The binder covers a surface of a thioredoxin family protein from Erysipelotrichaceae where a largely hydrophobic helical stretch meets loops bearing a tryptophan and several charged side chains.

The target sequence is: MKQIHTLEEVNQLKNSTKPVVFLWSANWCPDCLYLVPFLDQIEKDNPDFDFYKLDRDELLDEAIDQEILGIPSFTVFKNSKEIGRFVSKLRKTPQEIQEFLNSVKEA

The starting antibody Fv is: VH: EVQLVQSGAEVKKPGASVKVSCKASGYTSTVDFFHWVRQAPGQGLEWIGGILTVLDFTFYRRKFQGRVTMTADTSTSTVYMELSSLRSEDTAVYYCARIIFIEDGYAEYWGQGTLVTVSS VL: DVQVTQSPSSLSASVGDRVTITCRSSQSLDEDFFGSYLSWYLHKPGKAPQLLIYEVSKRESGVPDRFSGSGSGTDFTLTISSLQPEDFATYYCQQLYEKDYTFGQGTKVEIK

Folding the sequences together gives this model.
């Protein structure tokens, strides 16, 4: 999963006509580390989305603007609009993430 | 079987450095998290820091920031902890621990410990 | 820095006793932006520490059912429902808050 490091990149990706999934993460976060082995398969299983990883500490102002109140968390953007979010402090399983992505796709 | 084998005991003088190795075998993971814990005589356990070998990311307890360096050689599945500017208070048994993340949780494995003695 | 305090510092008990150890943190885990990461370890002299409980209440593989963890916020408890001869050891809680793992000072469980 590709990591984005700048606000300019984030703002460009929000404008995509294809839905973009942002994974908010931190390397010191155990629940975030739990996901690392599954991220490639999640991305491969969901070709209707483009996936990008964001470091919550590196992009703190954007995390605040998106109201990322816990990690790991997901937000989905299309045409500069947030079309989904899975935001919490809780560990998220591959199954829960897939269910979330399915719900966004069907909405 | 997952095994962690640490380097042997060391005797150092104040002001020197020590580098302890921790070699892992048995299980291969795309994410390896190692952390280091010590116990000084008559004291409790103390966390020193951790390293994520695949991400090349380190984080240290503030007390050790500037004196500790953790590194890895992924070709040999070995992690290292180097502690510099040693003091008598650094005399302790040093443990490495490996966390392997699995679907329903994680598993944690420990090395046998390495005694580092700092004396004049 | 987060401070983690265990109570009691030591206790004496007999085989079959119910033992309760508490762990108190200076920072609430419920008010952090990630999940509650509190672990309990068993440690015997000359041996490596052994993980018993992770994520407050989850037992590590191979840990007997007599060990249980509970709690939230700043207050956490390890319970041994029926103490066995092999359970005489020093117990540590360990908290992750942000980037810092902090051990409590330990609780020594001794045979009466």
């Amino acid at each position: 999963m590709k990591q984005i490091h700048t606000l300019e990149e984030v703002n460009q990706l929000k404008n995509s006509t294809k839905p973009v999934v942002f994974l908010w993460s931190a390397n010191w976060c155990p629940d975030c580390l739990y996901l690392v082995p599954f991220l490639d398969q999640i991305e491969k299983d969901n070709p209707d989305f483009d996936f990008y990883k964001l470091d919550r500490d590196e992009l703190l102002d954007e995390a605040i603007d998106q109201e990322i109140l816990g990690i790991p968390s997901f937000t989905v953007f299309k045409n500069s609009k947030e079309i989904g979010r899975f935001v919490s402090k809780l560990r998220k399983t591959p199954q829960e993430i897939q269910e979330f992505l399915n719900s966004v796709k069907e909405a | 079987e997952v095994q962690l084998v640490q380097s042997g005991a060391e005797v150092k003088k104040p002001g020197a450095s020590v580098k302890v190795s921790c070699k892992a075998s048995g299980y291969t993971s795309t994410v390896d998290f190692f952390h280091w814990v010590r116990q000084a005589p008559g004291q409790g356990l103390e966390w020193i820091g951790g390293i994520l070998t695949v991400l090349d990311f380190t984080f240290y307890r503030r007390k050790f920031q500037g004196r500790v360096t953790m590194t890895a050689d992924t070709s040999t599945s070995t992690v290292y902890m180097e502690l510099s500017s040693l003091r008598s208070e650094d005399t302790a048994v040093y443990y490495c621990a490996r966390i392997i993340f699995i679907e329903d949780g994680y598993a944690e494995y420990w090395g046998q410990g390495t005694l580092v003695t700092v004396s004049s | 820095d987060v401070q983690v305090t265990q109570s009691p510092s030591s206790l004496s008990a007999s085989v079959g006793d119910r033992v309760t150890i508490t762990c108190r943190s200076s920072q609430s885990l419920d008010e952090d932006f990630f999940g509650s990461y509190l672990s309990w370890y068993l440690h015997k002299p000359g041996k490596a520490p052994q993980l018993l409980i992770y994520e407050v209440s989850k037992r590590e593989s191979g840990v007997p059912d007599r060990f249980s963890g509970s709690g939230s916020g700043t207050d956490f408890t390890l319970t041994i429902s029926s103490l066995q001869p092999e359970d005489f050891a020093t117990y540590y809680c360990q908290q992750l808050y942000e980037k810092d793992y902090t051990f409590g000072q330990g609780t020594k469980v001794e045979i009466k």

Numbering is sequential along each chain. Binder residues are marked VH or VL, and unmarked residues belong to the target. Every structure and reported effect comes from computational prediction, not measurement. Each variant is built on and compared with the reference, the best design so far.

## VH position 57

Is F to T at VH position 57 a good idea or a bad one for binding?

Neither, really: predicted binding holds steady, and the reference stays. In CDR-H2, VH F57 rests against N27, which the smaller threonine only grazes. VH F59 picks up contact with N27, which may compensate.

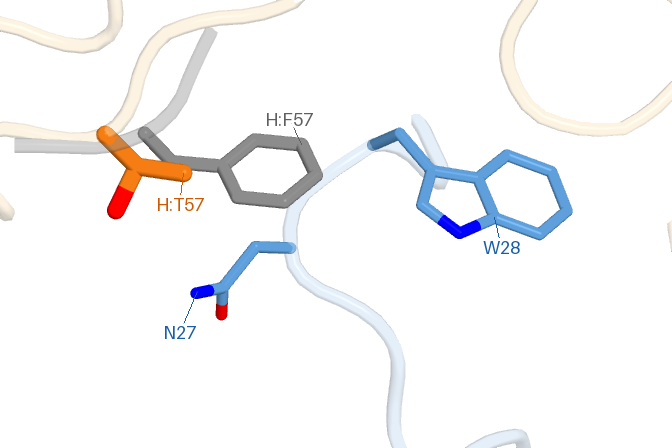
F to T at VH position 57 is shown near N27 and W28, with the old side chain gray, the new one orange and target residues blue. Throughout, dashed lines are the polar contacts of just the one model drawn; only those that persist from model to model count as bonds in the text.

## VL position 55

Does E to R at VL position 55 leave the target bound more firmly?

No, about as firmly in the prediction, so glutamate stays. In CDR-L2, VL E55 forms a salt bridge with R91 but sits near the like-charged D31. Arginine pairs with D31 instead, while VH E103 gains a backbone hydrogen bond with R91. Trading one salt bridge for another seems to even out.

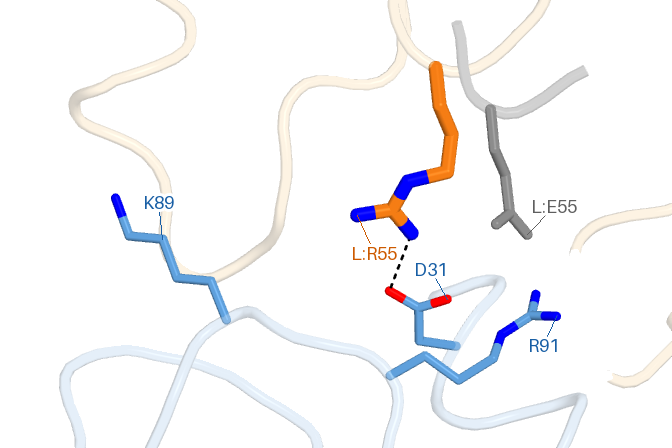
E to R at VL position 55 is shown with D31, K89 and R91.

## VL position 34

Is F to D at VL position 34 an upgrade?

No, a predicted downgrade. VL F34, in CDR-L1, lies against W28. The aspartate variant has no reliable modelled pose, so its contacts are unknown, but a negative charge may be costly beside that aromatic ring.

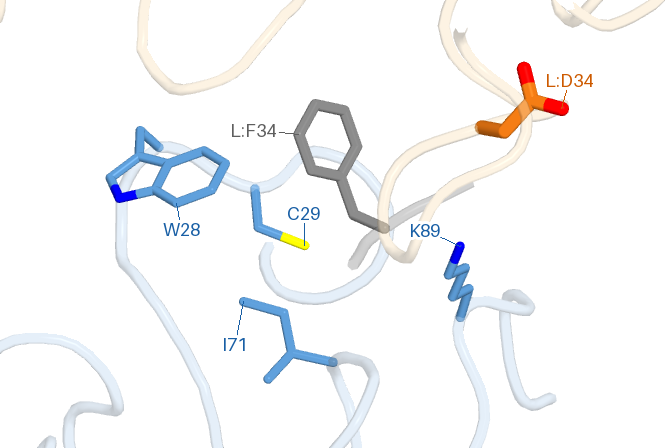
F to D at VL position 34 is overlaid on the reference pose near W28, C29, I71 and K89.

## VL position 37

Does Y to F at VL position 37 compromise binding?

Yes, predicted binding weakens. VL Y37, in CDR-L1, sits against P30 and D31 and hydrogen-bonds to both the backbone and side chain of D31. Phenylalanine keeps the ring but lacks the hydroxyl. Losing those bonds is the likely cause, though the variant cannot be placed with confidence.

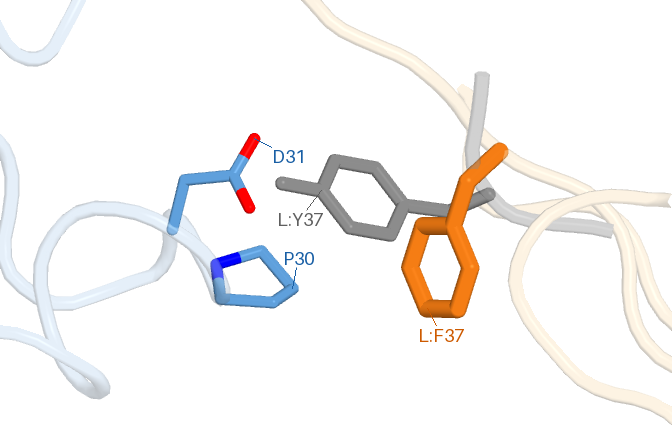
Y to F at VL position 37 is overlaid on the reference pose beside P30 and D31.

## VH position 101

F to M at VH position 101: good idea or bad idea?

Bad idea; predicted binding drops sharply. VH F101, in CDR-H3, nestles against the helical residues P30, L33 and Y34. With methionine the pose is uncertain. A flexible hydrophobic chain probably cannot cover this patch as a broad, rigid ring does.

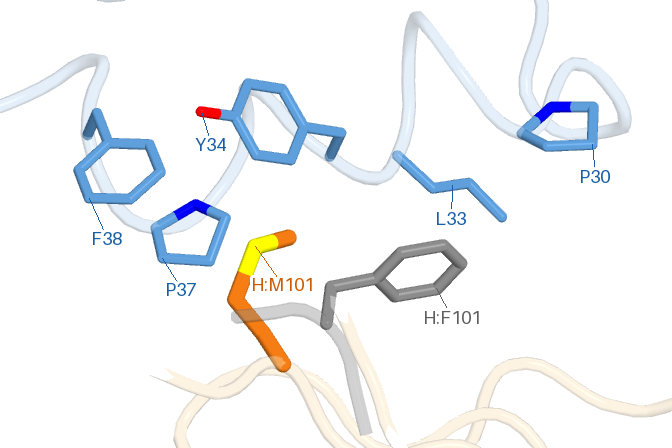
F to M at VH position 101 is overlaid on the reference pose near P30, L33 and Y34.

## VL position 37

I'm curious: does Y to R at VL position 37 hold the target more firmly?

No, less firmly, according to the prediction, and no dependable pose emerges. Arginine could in principle pair with D31, but opposite charge apparently does not replace tyrosine's fit against P30 and D31.

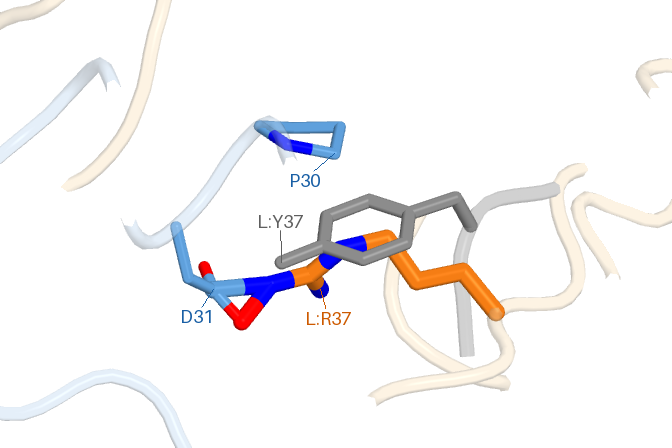
Y to R at VL position 37 is shown with P30 and D31.

## VL position 37

Is Y to V at VL position 37 an upgrade?

No, a computed downgrade, with the new contacts unresolved. Valine is short and has no polar group, so it presumably gives up the hydrogen bonds to D31 and some contact with P30.

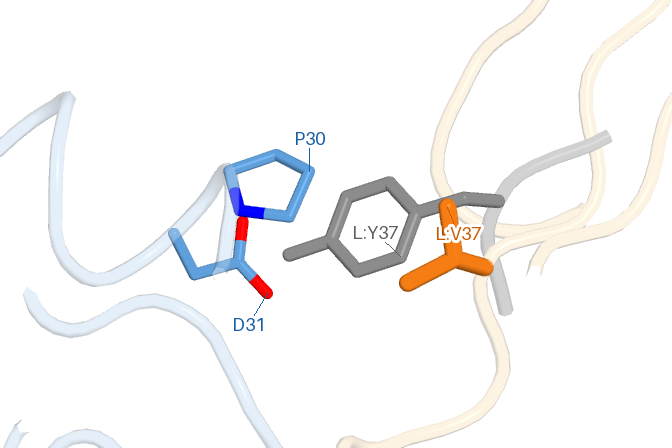
Y to V at VL position 37 appears beside P30 and D31.

## VL position 37

Does Y to N at VL position 37 compromise binding?

Yes, the predicted loss is large, and the pose is in doubt. Asparagine can form hydrogen bonds, but it probably cannot reach D31 as tyrosine does, and it offers P30 no ring.

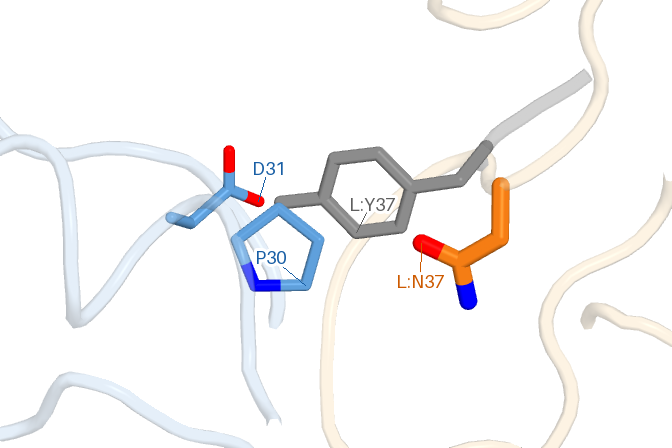
Y to N at VL position 37 is drawn with P30 and D31.

## VL position 96

Is L to D at VL position 96 a good idea or a bad one?

A bad one; expected affinity falls steeply. VL L96, in CDR-L3, touches the nonpolar ring of P30. The variant yields no trustworthy pose, but burying a charge there would likely cost hydration without supplying a partner.

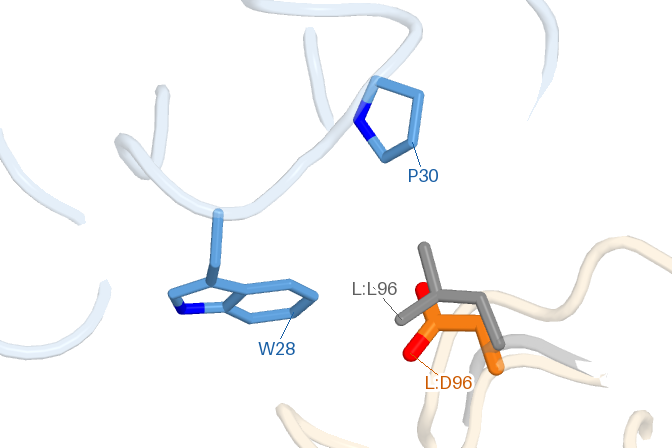
L to D at VL position 96 is overlaid on the reference pose near W28 and P30.

## VL position 34

Would F to Q at VL position 34 bind the target more firmly?

No, about as firmly in the model, so the reference stands. Glutamine gives up the contact with W28 and only brushes C29, G70, I71 and K89. The aromatic ring therefore looks dispensable here.

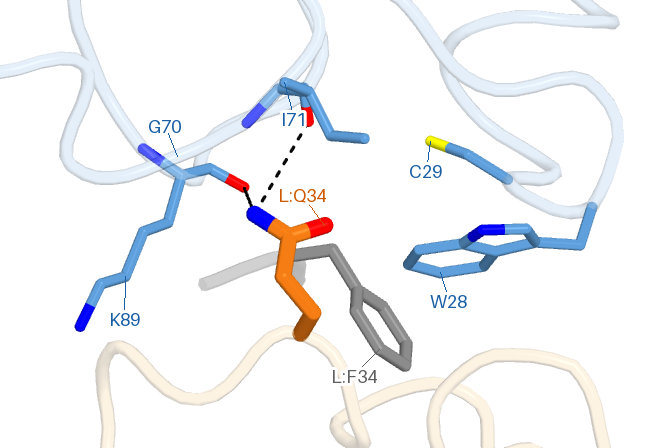
F to Q at VL position 34 is shown among W28, C29, G70, I71 and K89.

## VL position 37

Is Y to A at VL position 37 an upgrade?

No, a large predicted downgrade, without a credible pose. Alanine removes both ring and hydroxyl, probably leaving a gap at P30 and depriving D31 of its hydrogen-bond partner.

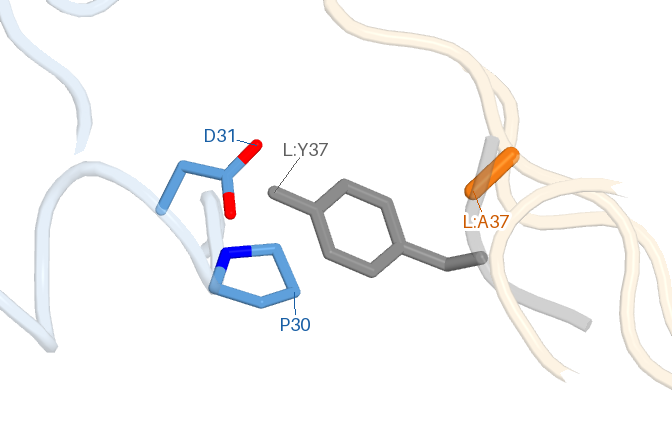
Y to A at VL position 37 appears with P30 and D31.

## VH position 52

Does L to V at VH position 52 compromise binding?

No, it is a predicted improvement, and this variant becomes the reference. In CDR-H2, leucine contacts N27 and L33, whereas valine keeps only L33. The shorter side chain may fit more comfortably, though the contacts alone do not explain the gain.

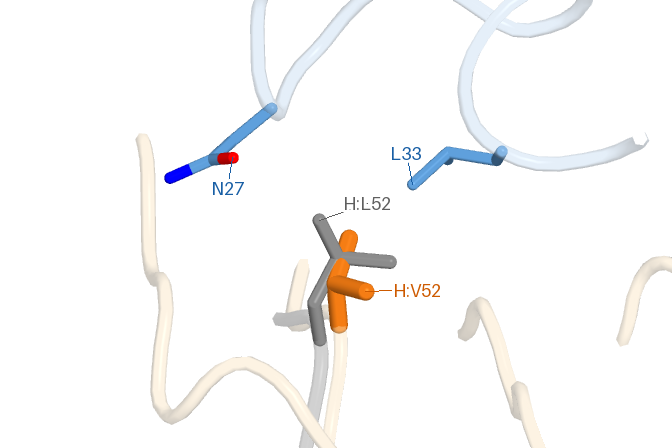
L to V at VH position 52 is shown with N27 and L33.

## VL position 37

With VH V52 in place, is Y to R at VL position 37 a good idea or a bad one?

A bad one; predicted binding falls far below the new reference. Arginine again gives no reliable pose, suggesting that tyrosine's ring contacts and bonds to D31 still matter.

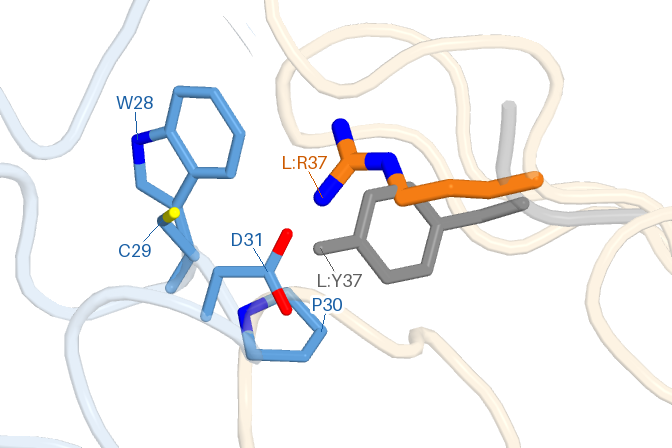
Y to R at VL position 37 is overlaid on the reference pose near W28, C29, P30 and D31.

## VL position 34

Does F to G at VL position 34 leave the target bound more firmly?

Yes, more firmly in the prediction, and the mutation is carried forward. Where phenylalanine leans on W28, glycine merely skims W28, I71 and K89. Elsewhere, VL E98 gains contact with W28, VL D32 forms a salt bridge with K89 and VH E103 meets T93, while VL G35 loses a backbone hydrogen bond with K89. Since glutamine brings no gain and aspartate a loss, glycine's small size or flexibility may be what lets the loop resettle.

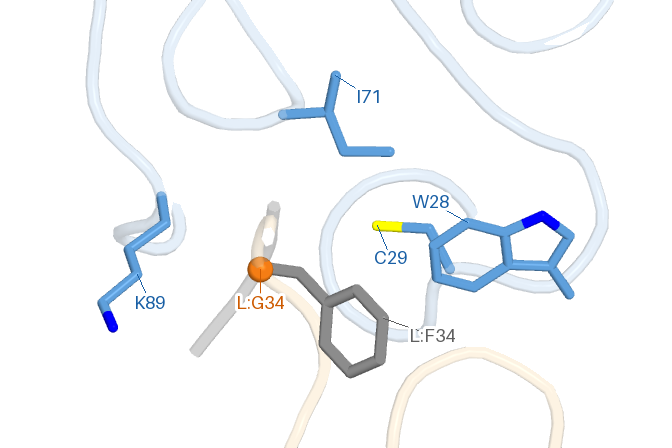
F to G at VL position 34 is shown with W28, C29, I71 and K89.

## VL position 35

Is G to N at VL position 35 an upgrade?

Yes, a predicted upgrade, and it joins the reference. This CDR-L1 glycine hardly reaches P30, D31 and K89. Asparagine lies against I71 and hydrogen-bonds to the backbones of I71 and K89, so its amide plausibly anchors the loop.

Nearby, VL G34 gains a backbone-to-backbone hydrogen bond with L69, and VL F33 loses one with I71 but reaches L60. VH T30 also meets P37, while the VL D32 salt bridge with K89 and the VH E103 contact with T93 disappear.

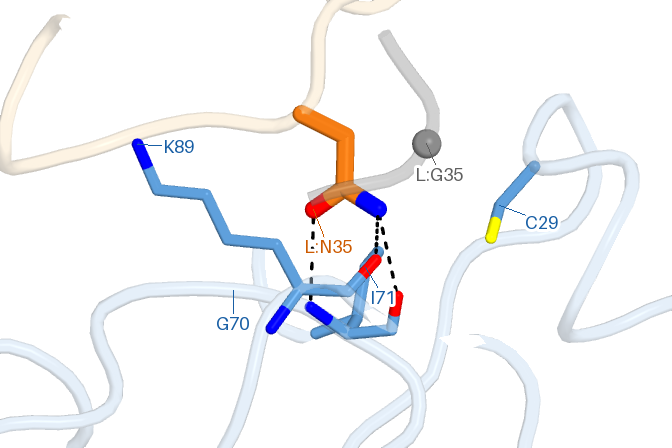
G to N at VL position 35 is shown near C29, G70, I71 and K89, with the old binder laid onto the new pose.

## VL position 98

Does E to I at VL position 98 compromise binding?

Yes, predicted binding weakens, so glutamate stays. VL E98, in CDR-L3, touches W28 and forms a salt bridge with R56, despite the nearby negative D57. Isoleucine keeps only the W28 contact. VL F33 shifts its packing from R56 and L60 to I64 and I68 and gains a backbone hydrogen bond with R56, while VL D32 loses one with K89. The lost salt bridge is a likely cause, though these shifts may contribute.

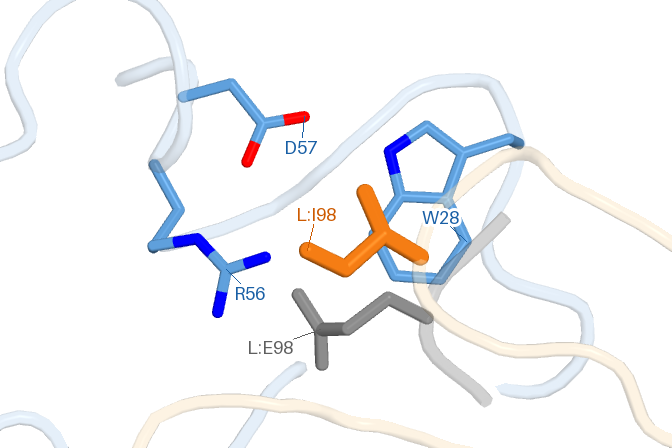
E to I at VL position 98 is shown with W28, R56 and D57.

## The resulting design

The best design overall carries L to V at VH position 52, F to G at VL position 34 and G to N at VL position 35. It is predicted to bind far better than the start, with a confidently modelled interface.

Its sequence is: VH: EVQLVQSGAEVKKPGASVKVSCKASGYTSTVDFFHWVRQAPGQGLEWIGGIVTVLDFTFYRRKFQGRVTMTADTSTSTVYMELSSLRSEDTAVYYCARIIFIEDGYAEYWGQGTLVTVSS VL: DVQVTQSPSSLSASVGDRVTITCRSSQSLDEDFGNSYLSWYLHKPGKAPQLLIYEVSKRESGVPDRFSGSGSGTDFTLTISSLQPEDFATYYCQQLYEKDYTFGQGTKVEIK

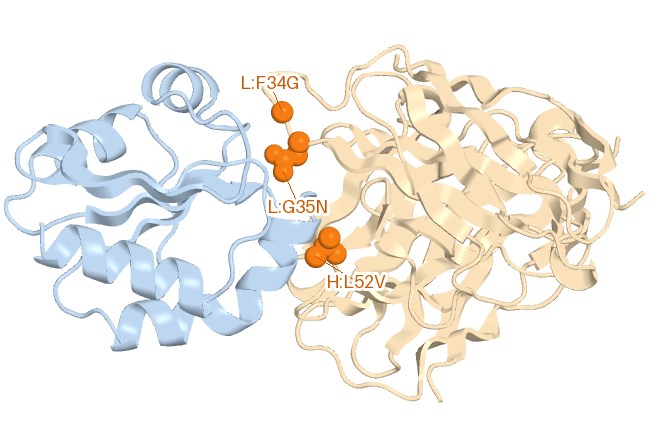
The whole final complex shows the target in pale blue, the binder in pale orange and side chains that differ from the start as orange spheres.

## What does this target want from a binder?

On the helical patch, the predictions favor phenylalanine at VH position 101 against P30, L33 and Y34, nonpolar leucine at VL position 96 against P30, and compact valine at VH position 52 against L33. At VL position 37, tyrosine, with its hydroxyl directed at D31, outranks every replacement tried.

Along the target's loops, they favor glycine at VL position 34, asparagine at VL position 35 to engage the backbones of I71 and K89, and glutamate at VL position 98 to pair with R56. VH position 57 tolerates threonine, and VL position 55 tolerates charge reversal.

The predictions argue against replacing VL Y37, placing aspartate at VL position 34 or 96, exchanging the ring of VH F101 for methionine, or trading the charge of VL E98 for isoleucine.